Client: My target is an outer membrane beta-barrel protein from Alteromonas: MLVATLSIKQFENTPEGVPIRDSEAAAVRSDLFYFFEGEDFFQIALKYQNENAQNNVFDYTGIGMDLAYTYPLAVFSKPLKLTVAYQLDVRDYASEQDGGIGREDDRHVVEMSADYAIHNNVDIKLSTQYGDFASSVDGANYQETIAELGINVHF

The starting design is a nanobody: QVQLQQSGGGLVQAGGSLRLSCAASGRLFQISSIGWFRQAPGKEREFVGGITAVFGRTTYADSVRGRFTISRDDAKATVYLQMNSLKPEDTAVYYCATALGYIDLDDEDDYDIWGQGTQVTVSS

How does it sit?

Consultant: The structures and effects I describe are a model's predictions, plausible but unverified by experiment. Numbering is sequential along each chain, with no antibody scheme.

The nanobody lies across the barrel's strands. In CDR1, I31 nestles against target V3, F33, F35 and F41. In CDR2, V54 also meets target F41, while F55 covers a patch around target A85. CDR3 offers acidic residues to target K9. From the framework, D74 forms a salt bridge with target K81, and R19, K76 and Y80 gather around target H154.

Client: With that as the template, what does F55Y do?

Consultant: It ranks worse. F55 rests on target T83, A85, E111 and S113, with a backbone hydrogen bond to target K125. Tyrosine adds only a hydroxyl, perhaps a costly one to bury there, but the design has no reliable placement to confirm that.

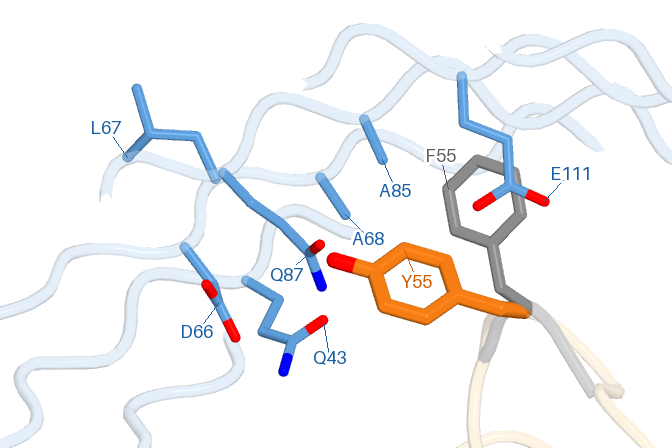
F55Y near target A68, A85 and E111, with the old side chain gray, the new one orange and target residues blue. In every panel, a dashed line is a polar contact in that particular model; the text counts only contacts that most of the models share.

Client: And L28D?

Consultant: The predicted effect is negative. L28 leans on target F35, and with aspartate the binding position becomes uncertain. A charged group is probably a poor partner for that aromatic ring.

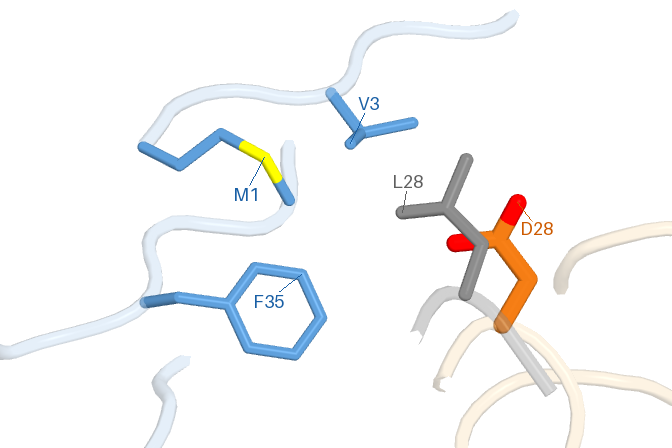
L28D beside target M1, V3 and F35.

Client: What about G56R with D104Y?

Consultant: The pair is predicted to diminish binding. G56 grazes target K125 and D104 lies against target K9, so the swaps put positive charge near one lysine and remove negative charge near another. Either could hurt, but the new contacts are unclear.

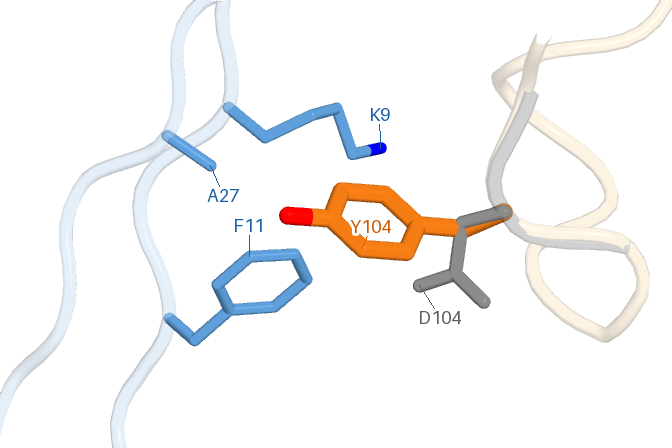
D104Y laid onto the template's pose, near target K9, F11 and A27.

Client: How does V54A fare?

Consultant: It ranks far worse. V54 presses against target F41, whereas the alanine design finds no convincing fit. Losing two methyl groups likely leaves that hydrophobic contact underfilled.

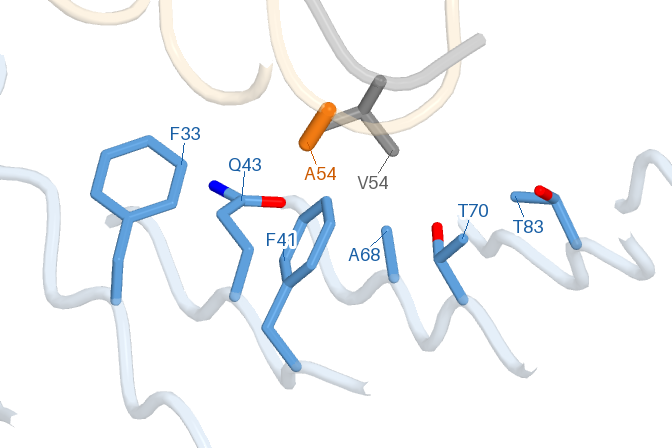
V54A near target F33, F41 and Q43.

Client: And R57T with Y102G?

Consultant: This design is predicted to boost binding and becomes the template. R57's salt bridge to target E111 and Y102's contact with target R29 both dwindle to light touches, while binder Q30 gains a hydrogen bond to target K81. Smaller side chains may let the loops settle better, though neither swap can be credited alone.

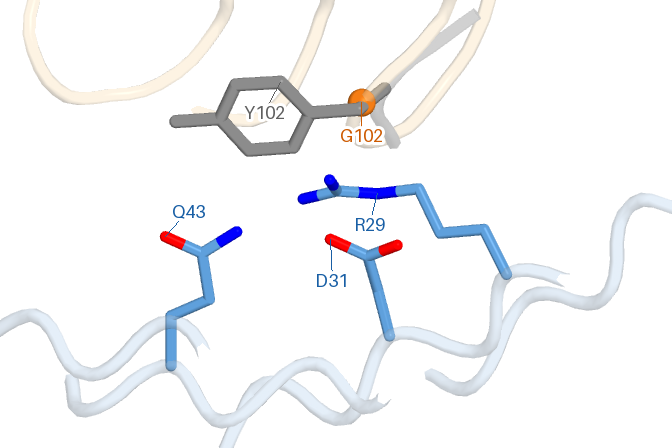
Y102G beside target R29, D31 and Q43.

Client: What happens with F55R and G102R?

Consultant: They are predicted to destabilize the complex severely. F55 covers target A85 and E111, and G102 sits near target R29 and D31. Each arginine has an acid nearby, yet no dependable arrangement emerges. Bulk or buried charge may be responsible.

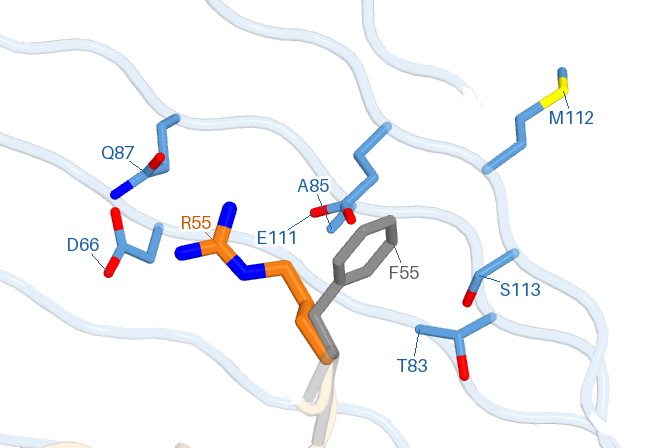
F55R near target A85, Q87 and E111.

Client: And F55L?

Consultant: It ranks better and joins the template. Leucine keeps the contacts with target A85 and E111 and the backbone bond to target K125, although binder Q30 loses its bond to target K81. The contacts don't explain the gain; perhaps a smaller hydrophobic group fits more easily.

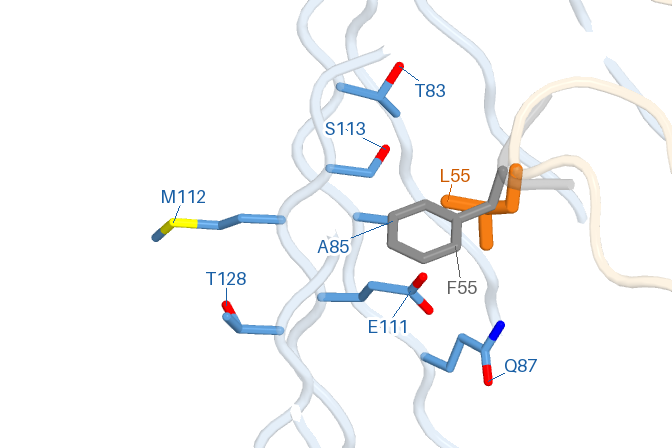
F55L beside target T83, A85 and E111.

Client: What of A53P with D110S?

Consultant: Together they are predicted to be advantageous, so the template takes both. Position 53 has no lasting target contact before or after, though proline may stiffen CDR2. D110 gives up a salt bridge with target K9, and serine just brushes target S7. Binder D107 loses its bridge too, but it and D104 now rest against that lysine. Which swap helps is unresolved.

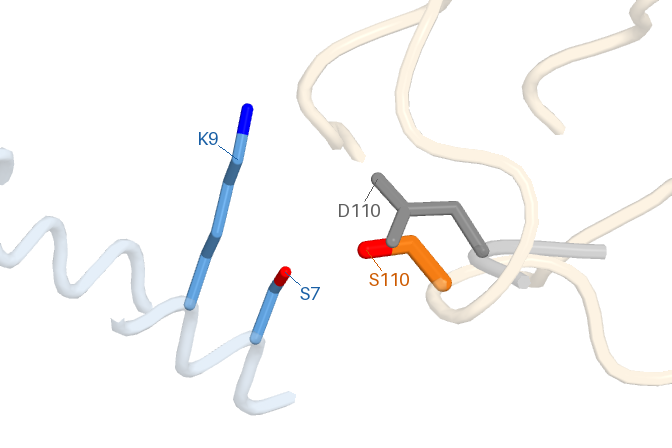
D110S near target S7 and K9.

Client: How about R27S and V54K?

Consultant: The predicted effect is strongly negative. R27 only skims target E39, while V54 lies against target F41. The new design cannot be placed reliably. I suspect the charge beside that ring, but the swaps aren't separated.

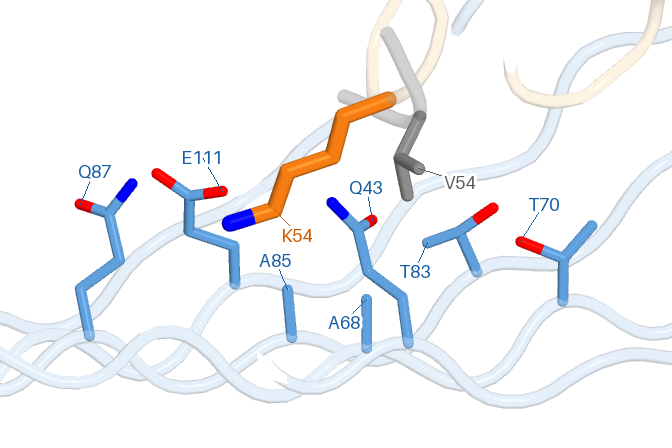
V54K near target Q43, A68 and T70.

Client: And V54S?

Consultant: That ranks worse. Serine trades the contact with target F41 for a hydrogen bond to target Q43. Binder G56 and G102 gain backbone bonds to target K125 and R29 respectively, while binder K76 loses its bond to target N120. The added polar contacts apparently don't repay those losses.

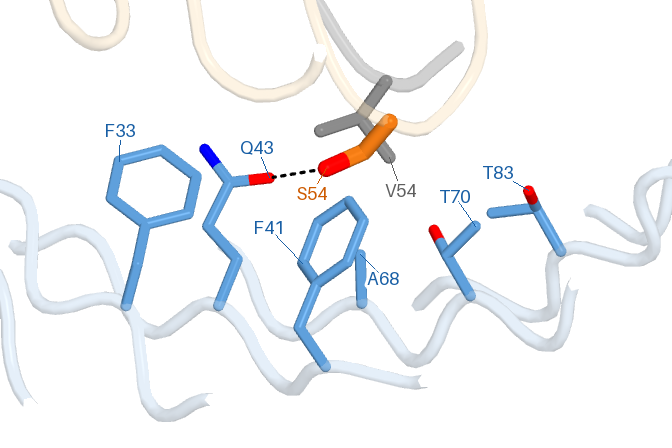
V54S beside target F41 and Q43.

Client: What does L55N do?

Consultant: It is predicted to diminish binding greatly. The backbone bond to target K125 survives, but leucine's contacts with target T83, A85 and E111 vanish, as does binder K76's bond to target N120. Asparagine is similar in size, so nonpolar surface seems to be what matters.

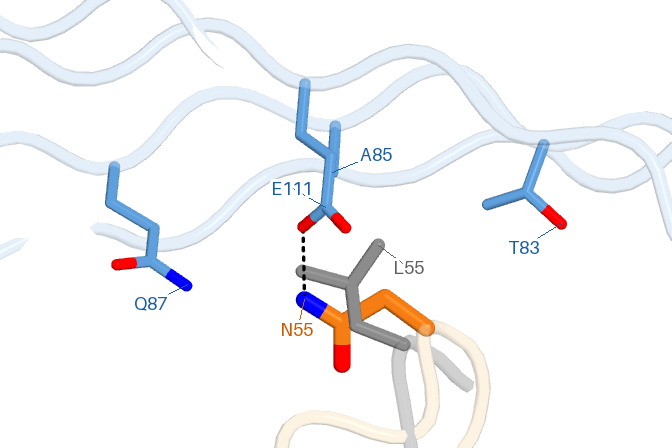
L55N near target T83, A85 and E111.

Client: And G101L with I103L?

Consultant: This design ranks far worse. G101 lightly touches target T5, D31 and F33, and I103 grazes target S7 and R29. No trustworthy fit remains after the swaps, possibly because position 101 lacks room for a side chain.

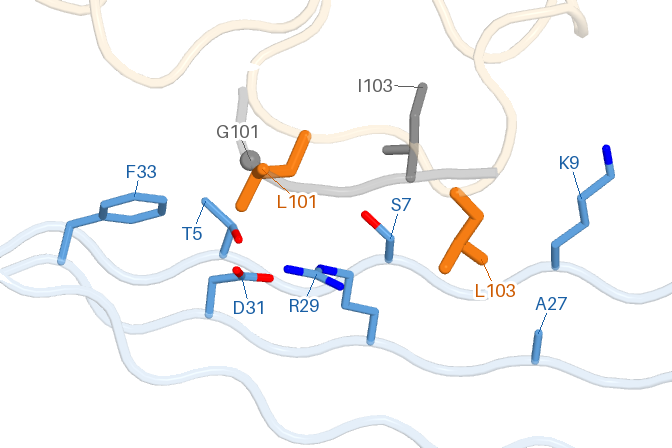
G101L and I103L near target T5, S7, R29 and D31.

Client: What about V54T with G101H?

Consultant: They are predicted to be very damaging. Threonine keeps valine's shape but brings a hydroxyl toward target F41, while histidine adds bulk near target T5, D31 and F33. With the placement uncertain, either could be at fault.

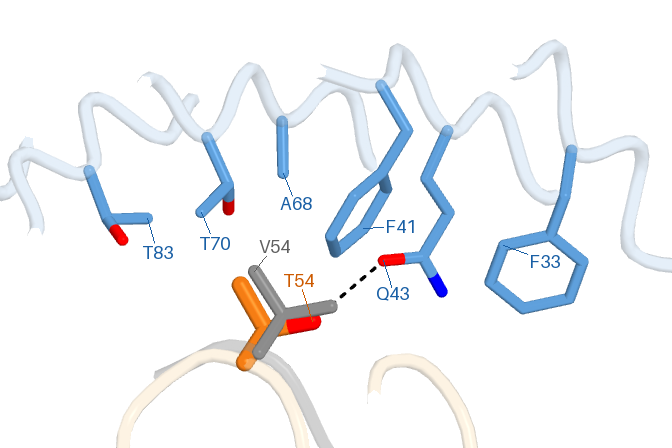
V54T near target F33, F41 and Q43.

Client: How do L55Y and G102Y fare?

Consultant: They rank far worse. Y55 still meets target A85, E111 and K125, but no longer T83. Y102 leans on target R29, replacing glycine's backbone bond to target D31. Binder A75 gains contact with target P79, while binder D107 leaves target K9. The result agrees with the earlier designs carrying tyrosine at either position.

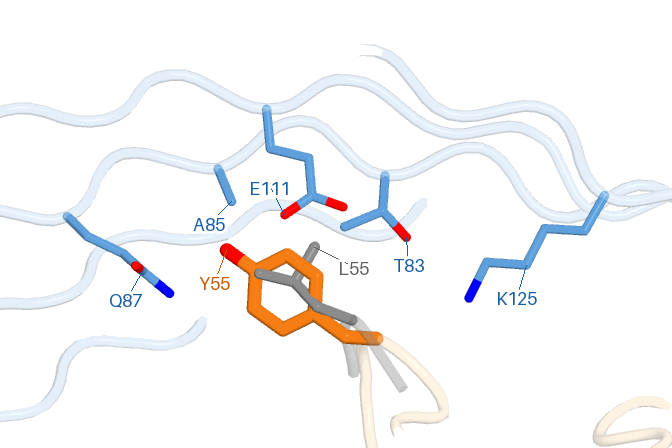
L55Y beside target A85, E111 and K125.

Client: And R27T with I31E?

Consultant: The pair is predicted to destabilize the complex greatly. R27 has little contact with target E39, but I31 sits among target V3, F33, F35 and F41. Burying a carboxylate there is the likelier problem, though the new contacts can't be established.

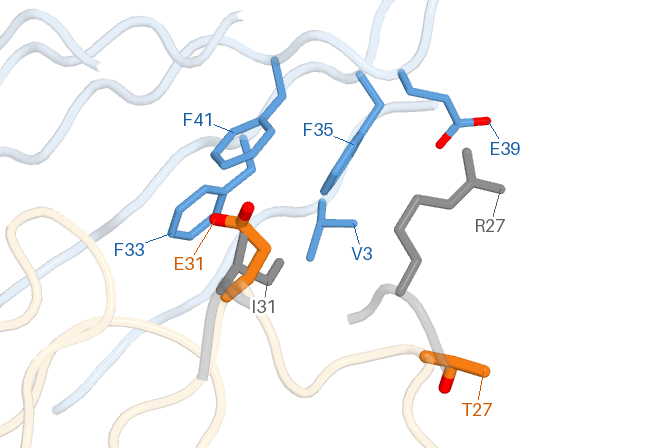
I31E and R27T laid onto the template's pose, near target F33, F35, E39 and F41.

Client: What happens with G101N and G102S?

Consultant: The predicted effect is sharply negative. N101 actually gains contact, lying against target F33 and hydrogen bonding to target T5 and D31, and binder R19 gains a bond to target H154. However, S102 lacks the backbone bond to target D31, binder D104 and D107 leave target K9, and binder K76 releases target N120. Local gains may come at the price of displacing the loop.

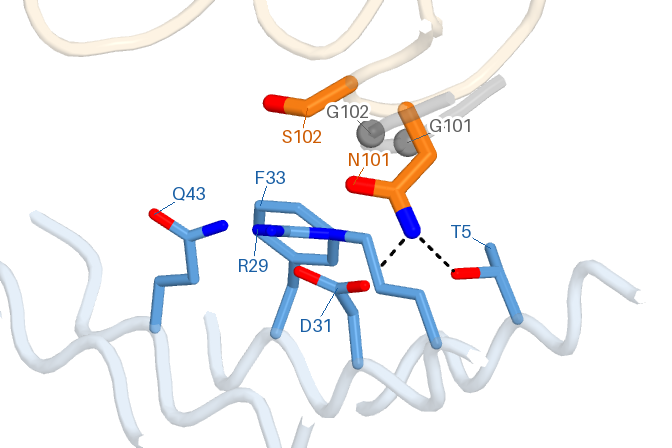
G101N and G102S beside target T5, R29, D31 and F33.

Client: And R27Y with G101E?

Consultant: That ranks far worse. It removes a positive charge near target E39 and puts an acid where glycine approaches target D31. Repulsion or crowding is plausible, but there is no settled arrangement to inspect.

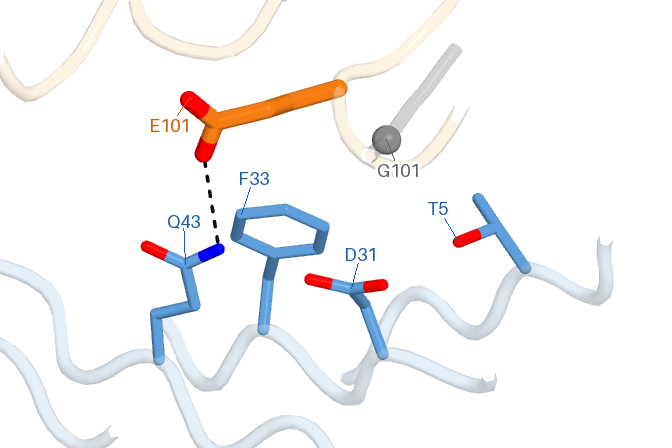
G101E near target T5, D31 and F33.

Client: What about L28F with L55N?

Consultant: It is predicted to diminish binding. F28 sits against target M1 and V3, which leucine only brushes. N55 again keeps just its backbone bond to target K125, and binder R19 loses its bond to target F155. The drop is smaller than with L55N alone, so L28F may partly compensate.

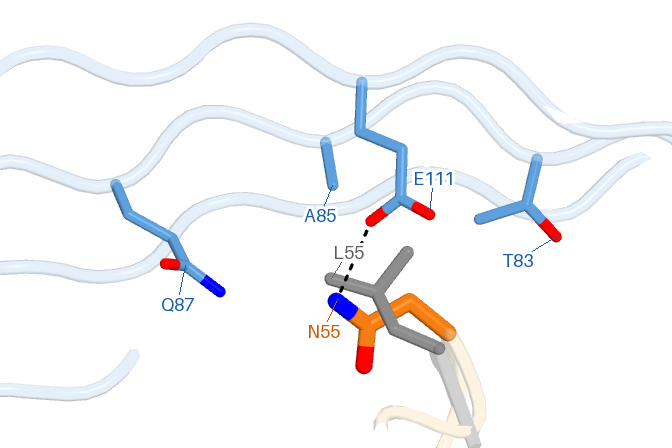
L55N beside target T83, A85, Q87 and E111.

Client: Which design comes out best overall?

Consultant: The template carrying A53P, F55L, R57T, Y102G and D110S: QVQLQQSGGGLVQAGGSLRLSCAASGRLFQISSIGWFRQAPGKEREFVGGITPVLGTTTYADSVRGRFTISRDDAKATVYLQMNSLKPEDTAVYYCATALGGIDLDDEDSYDIWGQGTQVTVSS

It ranks far better than the start, with moderate confidence in its predicted interface.

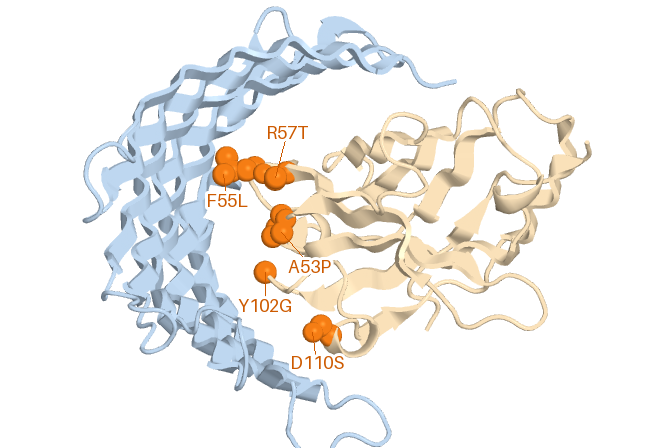
The whole final complex, with the target pale blue, the binder pale orange and side chains that differ from the start as orange spheres.

Client: So what does this target want from a binder?

Consultant: The predictions favor compact hydrophobic side chains against its strands: I31 in the target's phenylalanine cluster, V54 on target F41, and L55 over target T83, A85 and E111. Single swaps support this at 54 and 55, and suggest keeping 28 nonpolar too. In CDR3, they favor glycine at 101 and 102, although that evidence comes from paired swaps, as does the case for P53, T57 and S110. The best design also keeps D104 and D107 beside target K9, and framework contacts with target K81, N120, H154 and F155.

The predictions argue against charge on the hydrophobic patches, a smaller or polar residue at 54, tyrosine or asparagine at 55, and bulk at 101 and 102. Extra hydrogen bonds are not expected to help if they cost the close fit of these loops.